# Designing a minibinder against Desulfitibacter Prp

The target was the ribosomal processing cysteine protease Prp from Desulfitibacter, or possibly one domain of it.

Target sequence: MVIVKIIFKDKDNKEIVGFQIEGHAHFSQKGQDIVCSAVSVLAQTTIIGLGKYLCESSFNYSIKDGYLDCKLQNKLTSDENKAAQILLTTMYLGIQSIEESYASHVRILKEV

The site lay mainly along a helical stretch from Asp33 to Tyr53. On one side were the strand residues Phe59, Tyr61 and Ile63, and on the other a helical segment that included Ser97, Ile98 and Ser101 and led into the loop residue Tyr102. The starting design, an 89-residue minibinder, met this surface chiefly with its first two helices.

Starting sequence: SFRSLSRELVKRMKDEFKAAVKAIAEVISSGDPDDLKAARKVAGVVFPAAVILLAILGDDDDDEDRSIIESMIDTMSELIDKLDRKRSG

Computed backbone of the complex, before any changes:
């Protein structure tokens, strides 16, 4: 099972400030490999997008086998934050779509 | 531009994409209805993500990175077509 943690700025669950993904390494040949690959592609696409629109100092990320995290820094410009929220929310909606159909393969946890 | 960052991540994403393509091709061959449904959902998420990434890169970014993303889009489009025909939907 892939665990996706979405880190929100406040309890209103509106502004995303980071995410973490665990268990997306290959550990099954059927169904789970496909879902893990999709979640990984979504997350990496998001990080590439953040790198296009944000300064290097505005976010950081770590990618290891079976583990990925990304976190916004404290001081983004208004334009940087707008771009980040579009990218992060789009990723979140994509992962939600997978979770709604495949709850035994991926689970989303929300934190503040 | 974010050229050096994007090269490393695009290469990594290319490898993840190849794994997904191989897994989906195996599902199409097996024809199991539950597996076909799962593969179609994954393709429906991966395809738009690749399209978004191509738009983000723009015309003045590295031609090799763009070519990789365009190949991903073409490959996924073909797999979606096969999945839709196989499901008889």
């Amino acid at each position: 099972m892939v665990i996706v943690k979405i880190i929100f700025k406040d309890k209103d669950n509106k502004e995303i400030v980071g995410f973490q993904i665990e268990g997306h390494a290959h550990f099954s040949q059927k169904g789970q490999d496909i879902v893990c690959s999709a979640v990984s592609v979504l997350a990496q696409t998001t990080i590439i997008g953040l790198g296009k629109y944000l300064c290097e100092s505005s976010f950081n990320y770590s990618i290891k086998d079976g583990y990925l995290d990304c976190k916004l820094q404290n001081k983004l410009t208004s334009d940087e934050n707008k771009a980040a929220q579009i990218l992060l929310t789009t990723m979140y909606l994509g992962i939600q779509s997978i979770e709604e159909s495949y709850a035994s393969h991926v689970r989303i946890l929300k934190e503040v | 531009s974010f050229r050096s960052l994007s090269r490393e991540l695009v290469k990594r994403m290319k490898d993840e994409f190849k794994a997904a393509v191989k897994a989906i091709a195996e599902v199409i061959s097996s024809g199991d209805p539950d597996d076909l449904k799962a593969a179609r959902k994954v393709a429906g998420v991966v395809f738009p993500a690749a399209v978004i990434l191509l738009a983000i890169l723009g015309d003045d970014d590295d031609d090799e990175d763009r070519s990789i993303i365009e190949s991903m889009i073409d490959t996924m489009s073909e797999l979606i077509d096969k999945l839709d025909r196989k499901r008889s939907g």

All structures and binding outcomes described here came from computation, not from measurement. Each round introduced mutations into the parent sequence, meaning the best design up to that point.

## Round 1: F17H and V46M

The pair F17H and V46M was predicted to improve binding and became part of the parent sequence. In helix 1 of the binder, Phe17 had only grazed the target's Val41, and His17 made no steady contact. In helix 2, Met46 lay against the target's Ala38, as Val46 had. These contacts did little to explain the gain.

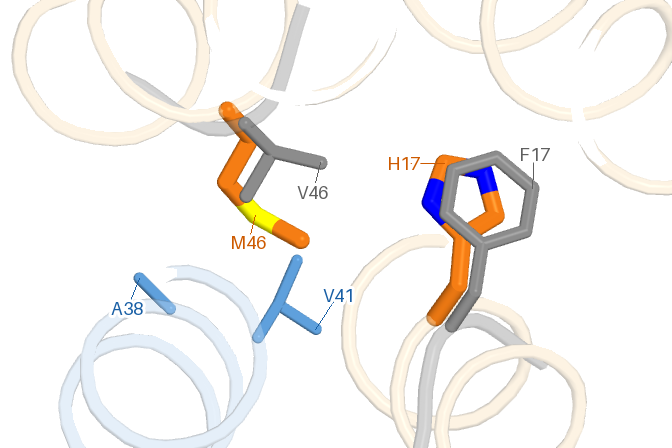
V46M and F17H near the target's Ala38 and Val41, with old side chains in gray, new ones in orange and target residues in blue. In every panel, a dashed line is a polar contact in that particular model; only those that persist from model to model count as bonds in the text.

## Round 2: A23I and V45A

With A23I and V45A, predicted affinity decreased, so the parent sequence stood. The binder's Ile23 added the target's Asp33 to an existing contact with Ile34. However, Val45 had rested on the target's Leu42, Gly94 and Ile98, whereas Ala45 reached only Ile98. Shortening this side chain plausibly left a hydrophobic patch underfilled.

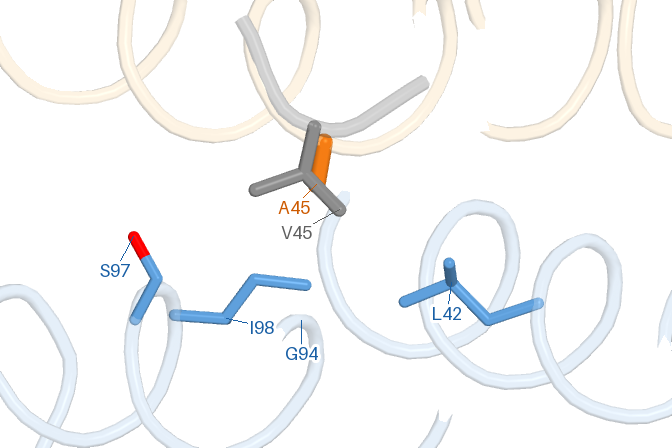
V45A beside the target's Leu42, Gly94, Ser97 and Ile98.

## Round 3: E16Y and A38Y

Together, E16Y and A38Y were computed to be highly unfavorable and were discarded. The binder's Glu16 had hydrogen-bonded to the target's Ser37 and Gln44, and its Ala38 had sat against Tyr102. With both tyrosines present, the binder could not be placed reliably. Either ring may have been too bulky for its position.

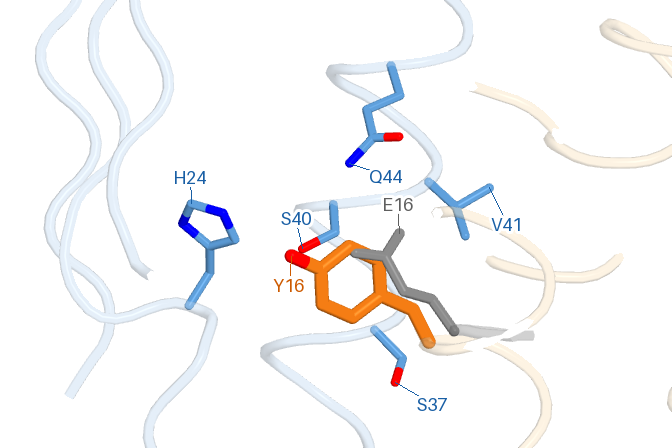
E16Y with the target's His24, Ser37, Ser40, Val41 and Gln44.

## Round 4: S1Y and K41L

S1Y and K41L were predicted to destabilize the complex greatly, and neither was kept. The binder's Ser1 had made a backbone hydrogen bond to the target's Glu56, which Tyr1 traded for packing against Glu56 and Phe59. Leu41 touched the target's Ser101, as Lys41 had, but its side chain could offer no hydrogen bond to that polar neighbor. Either change could have been costly.

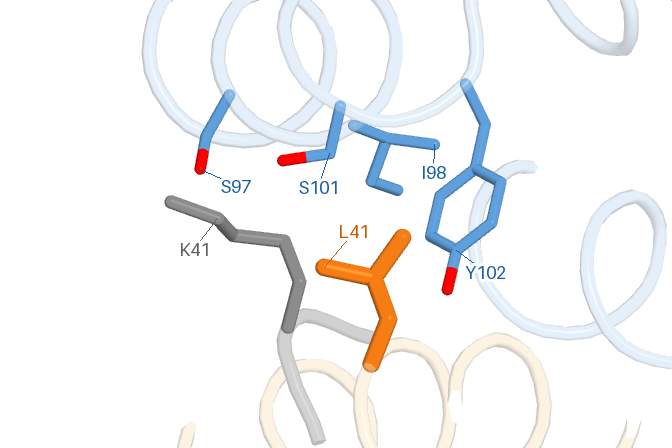
K41L near the target's Ser97, Ile98, Ser101 and Tyr102.

## Round 5: K41Q and A49T

Predicted affinity increased with K41Q and A49T, and both entered the parent sequence. The binder's Gln41 retained the contact with the target's Ser101 and added hydrogen bonds to the side chain and backbone of Ser97. An amide can both donate and accept such bonds, which suits a serine-rich surface. Nearby, the binder's Ala49 had scarcely reached the target's Leu42 and Thr45, while Thr49 settled against both and against Val41. Both mutations could have contributed.

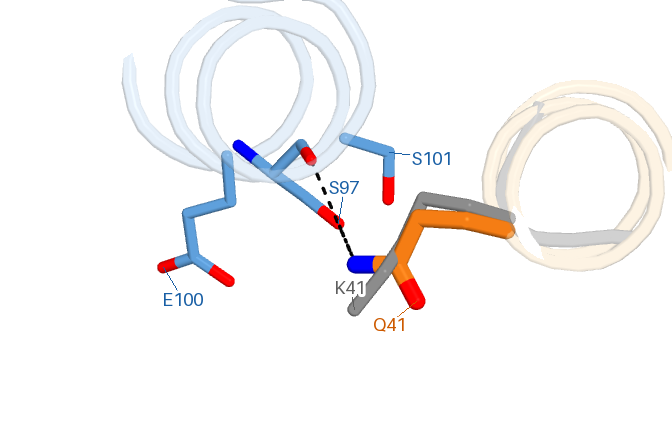
K41Q beside the target's Ser97, Glu100 and Ser101.

## Round 6: V42R and D61V

The combination of V42R and D61V was predicted to impair binding severely and was dropped. The binder's Val42 had nestled among the target's Ile34, Ile98 and Tyr102, but the long, charged Arg42 made only a backbone hydrogen bond to Tyr102. In a binder loop, Val61 gave up the salt bridge from Asp61 to the target's Lys52. The binder also shifted on the target, perhaps because it had lost both hydrophobic and electrostatic support.

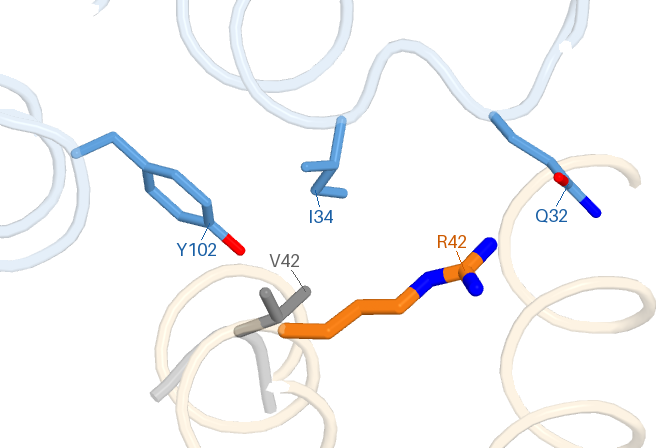
V42R near the target's Gln32, Ile34 and Tyr102, with the old binder laid onto the new pose.

## Round 7: A19T and A38G

A19T with A38G was computed to be favorable, and the parent sequence took on both. The binder's Ala19 had just brushed the target's Ser37, whereas Thr19 reached Phe27. The binder's Gly38 touched the target's Tyr102 more lightly than alanine had. Its Gln41 and Met46 gained packing against the target's Ser97 and Val41, respectively, so a subtle resettling of helix 2 may have helped.

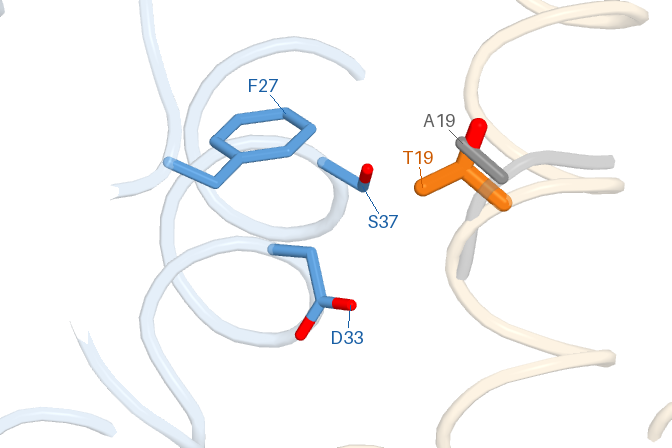
A19T with the target's Phe27, Asp33 and Ser37.

## Round 8: E16N and D35N

Predicted affinity was essentially unchanged by E16N and D35N, which were not adopted. The binder's shorter Asn16 preserved hydrogen bonds to the target's Ser37 and Gln44 but missed Ser40. Its Asn35 lost the salt bridge that Asp35 had made with the target's Lys30. Neither negative charge appeared essential.

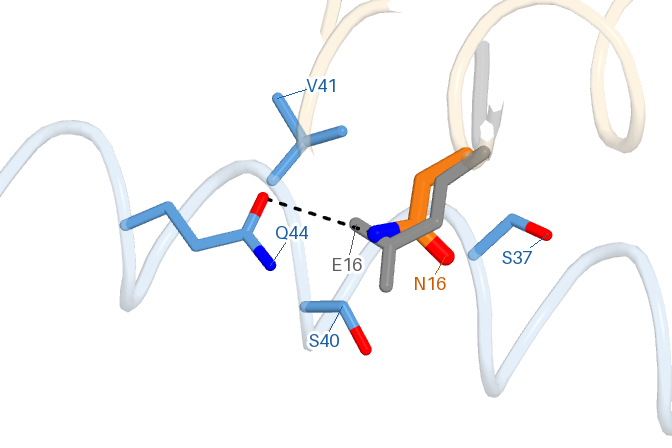
E16N among the target's Ser37, Ser40, Val41 and Gln44.

## Round 9: A23L and V42Y

A23L and V42Y brought a large decrease in predicted affinity, leaving the parent sequence in place. The binder's Leu23 touched the target's Lys30 as well as Ile34. Tyr42 kept the target's Ile34 but exchanged Ile98 and Tyr102 for Ser37 and Ala38. Like arginine before it, tyrosine seemed too large for the niche that valine occupied, although both had been accompanied by another mutation.

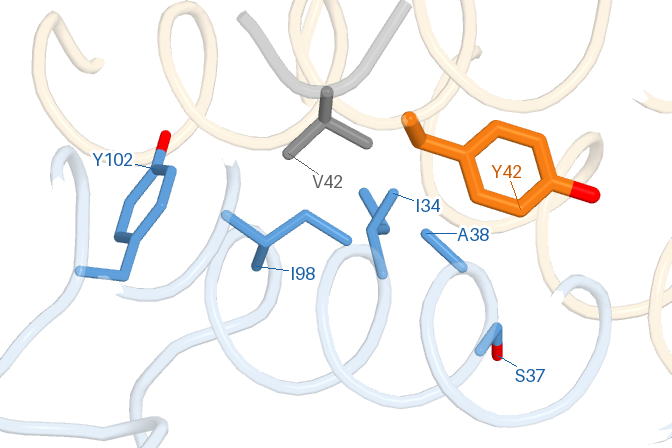
V42Y with the target's Ile34, Ser37, Ala38, Ile98 and Tyr102.

## Round 10: S1F and M13F

The mutations S1F and M13F were predicted to destabilize the complex and were set aside. The binder's Phe1, like Tyr1, replaced the hydrogen bond to the target's Glu56 with packing on Glu56 and Phe59. Met13 of the binder had lain against the target's Val41 and Gln44, whereas Phe13 packed only on Val41, with a backbone hydrogen bond to Gln44. The binder's Arg12 also lost its hydrogen bond to Gln44, suggesting that a rigid ring disturbed its neighbors.

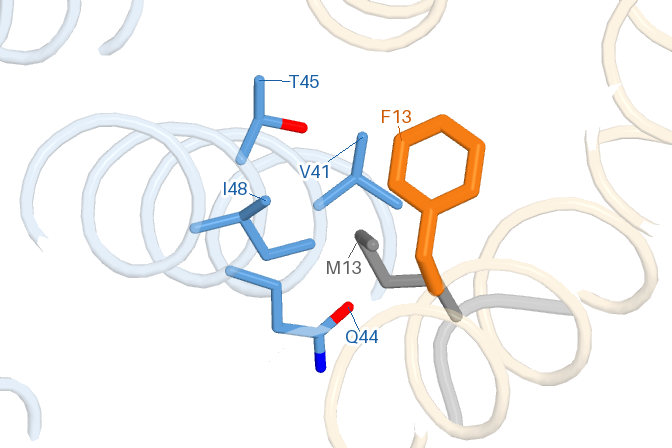
M13F beside the target's Val41, Gln44, Thr45 and Ile48.

## Round 11: M13I and A20L

M13I and A20L were predicted to stabilize the complex and were carried forward in the parent sequence. The binder's Ile13 maintained methionine's contacts with the target's Val41 and Gln44. Its Ala20 had hardly touched the target's Ser37, but the longer Leu20 reached Ile34. This new hydrophobic contact was a plausible source of the gain, though isoleucine, being less flexible than methionine, may also have helped.

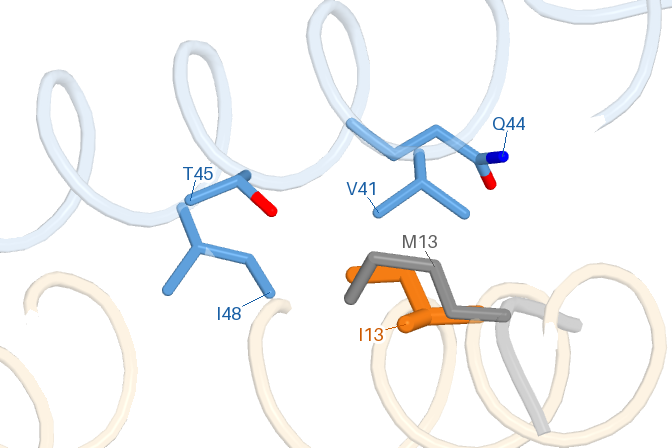
M13I beside the target's Val41, Gln44, Thr45 and Ile48.

## Round 12: K37Y and M46F

K37Y plus M46F was computed to be unfavorable, and the parent sequence was retained. Binder position 37 only skimmed the target's Ser101 with either side chain. Met46 had by now spread across the target's Ala38, Val41 and Leu42, while Phe46 met only Val41. The binder's Gln41 also lost its hydrogen bonds to the target's Ser97 and Glu100. A flexible chain probably followed this surface better than a flat ring.

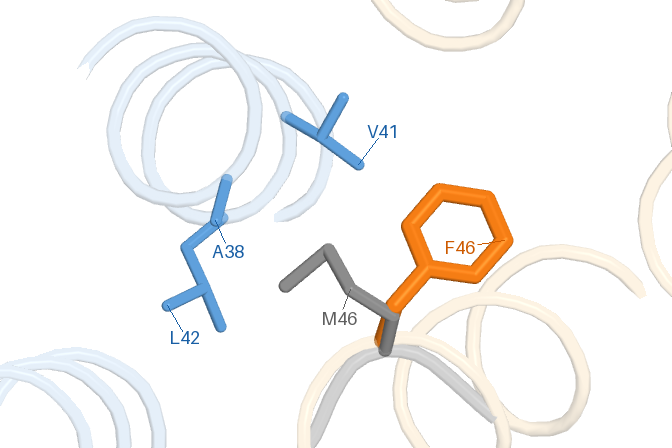
M46F near the target's Ala38, Val41 and Leu42.

## Round 13: F2Y and L9F

F2Y and L9F were computed to be about neutral and were not kept. The binder's Phe9 extended leucine's contacts with the target's Ile47 and Ile48 to include Gln44, Tyr61 and Ile63. Its Tyr2 stayed on the target's Gly51 and Lys52 but lost Ile48. The effects may have canceled; in any case, a wider footprint did not guarantee higher predicted affinity.

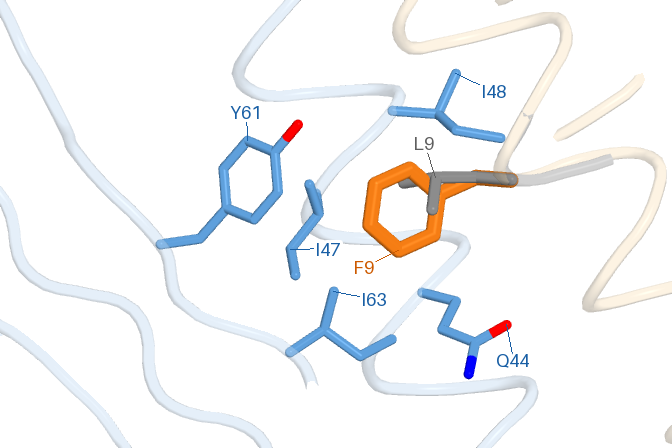
L9F among the target's Gln44, Ile47, Ile48, Tyr61 and Ile63.

## Round 14: E16K and T19I

Neither a clear gain nor a loss in binding was predicted for E16K and T19I, so the parent sequence stayed. The binder's Lys16 lost glutamate's hydrogen bond to the target's Ser37 but still lay against Ser37 and Ser40. Ile19, like Thr19 in this parent, only grazed the target's Asp33 and Ser37. The tolerated charge reversal suggested that position 16 did not depend on a particular charge.

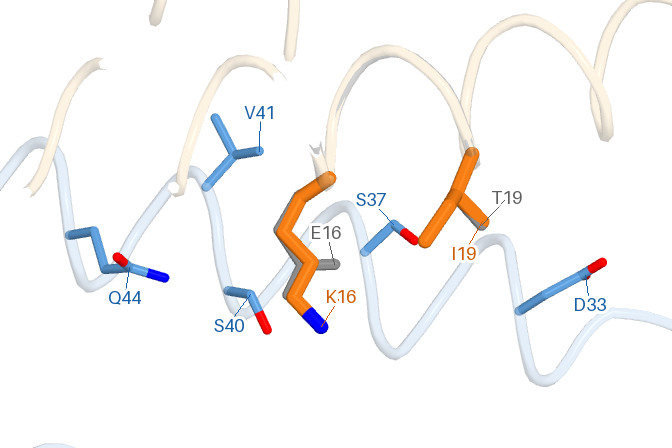
E16K and T19I with the target's Asp33, Ser37, Ser40, Val41 and Gln44.

## Round 15: G38A and D62E

With G38A and D62E, predicted affinity held level, and neither was retained. Restoring the binder's Ala38 restored packing on the target's Tyr102, while binder loop position 62 had no steady contact as either acid. Glycine and alanine thus seemed comparably suitable at position 38.

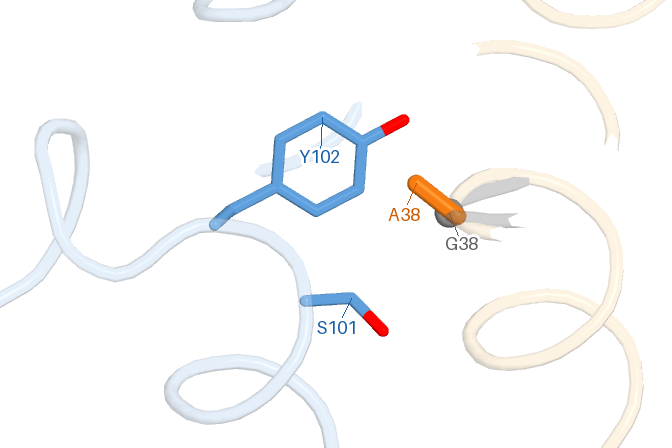
G38A near the target's Ser101 and Tyr102.

## Round 16: A23G and D62E

A23G and D62E were predicted to leave binding much the same, and the parent sequence was unchanged. Removing the methyl group of the binder's Ala23 loosened its contact with the target's Ile34, and Glu62 again made no lasting contact. That methyl group apparently mattered little, perhaps because the binder's Leu20 also covered Ile34.

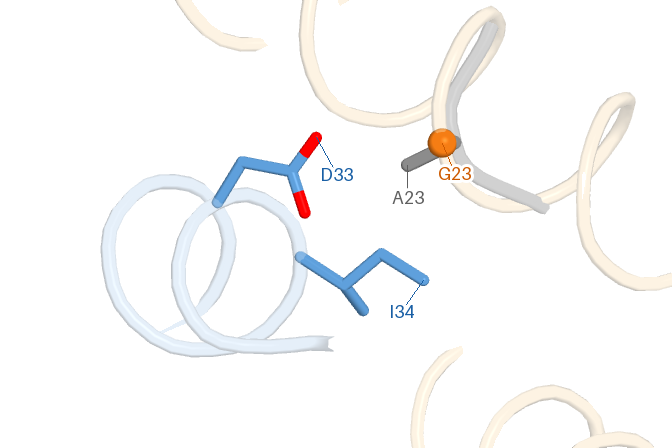
A23G beside the target's Asp33 and Ile34.

## The resulting design

The best design was the one from round 11, which combined M13I, F17H, A19T, A20L, A38G, K41Q, V46M and A49T. It was predicted to bind far better than the starting design, with a confidently modelled interface.

Final sequence: SFRSLSRELVKRIKDEHKTLVKAIAEVISSGDPDDLKGARQVAGVMFPTAVILLAILGDDDDDEDRSIIESMIDTMSELIDKLDRKRSG

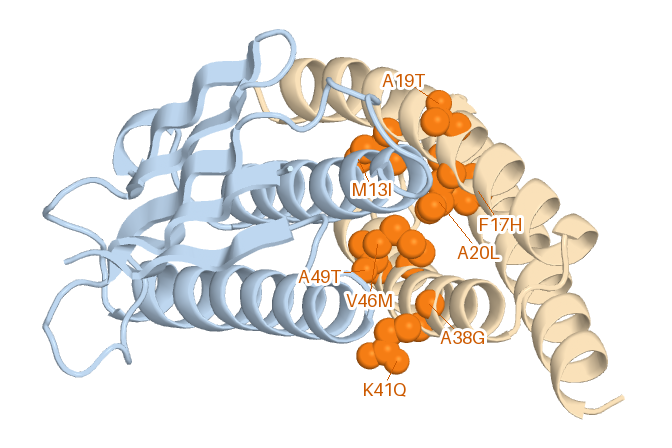
The final complex, with the target in pale blue, the binder in pale orange and side chains that differ from the start as orange spheres.

## What this target wants from a binder

The predictions favored a largely hydrophobic interface built from both helices. In helix 1, the binder's Phe2, Leu5 and Leu9 covered the target's Ile47, Ile48 and Tyr61, Ile13 met Val41, and Leu20 met Ile34. In helix 2, Val42 fitted among the target's Ile34, Ile98 and Tyr102. The binder's Val45, Met46 and Thr49 gathered around the target's Leu42, and its Leu53 and Ile56 continued the packing to Ile48. Medium-sized, nonaromatic side chains were favored at binder positions 13, 20, 42, 45, 46 and 49.

At the polar margins, the predictions favored glutamine at binder position 41, where it hydrogen-bonded to the target's Ser97 and Glu100. Position 16 accepted glutamate, asparagine or lysine, and positions 23 and 38 accepted alanine or glycine.

Designs fared worse in the predictions with aromatic rings at binder positions 1, 13, 16, 38, 42 or 46, larger side chains at 23, leucine at 41, arginine at 42, alanine at 45 or valine in place of Asp61. Because mutations came in pairs, each of these cautions remained an inference. Overall, the predictions favored modest side chains that followed the target's surface over added bulk.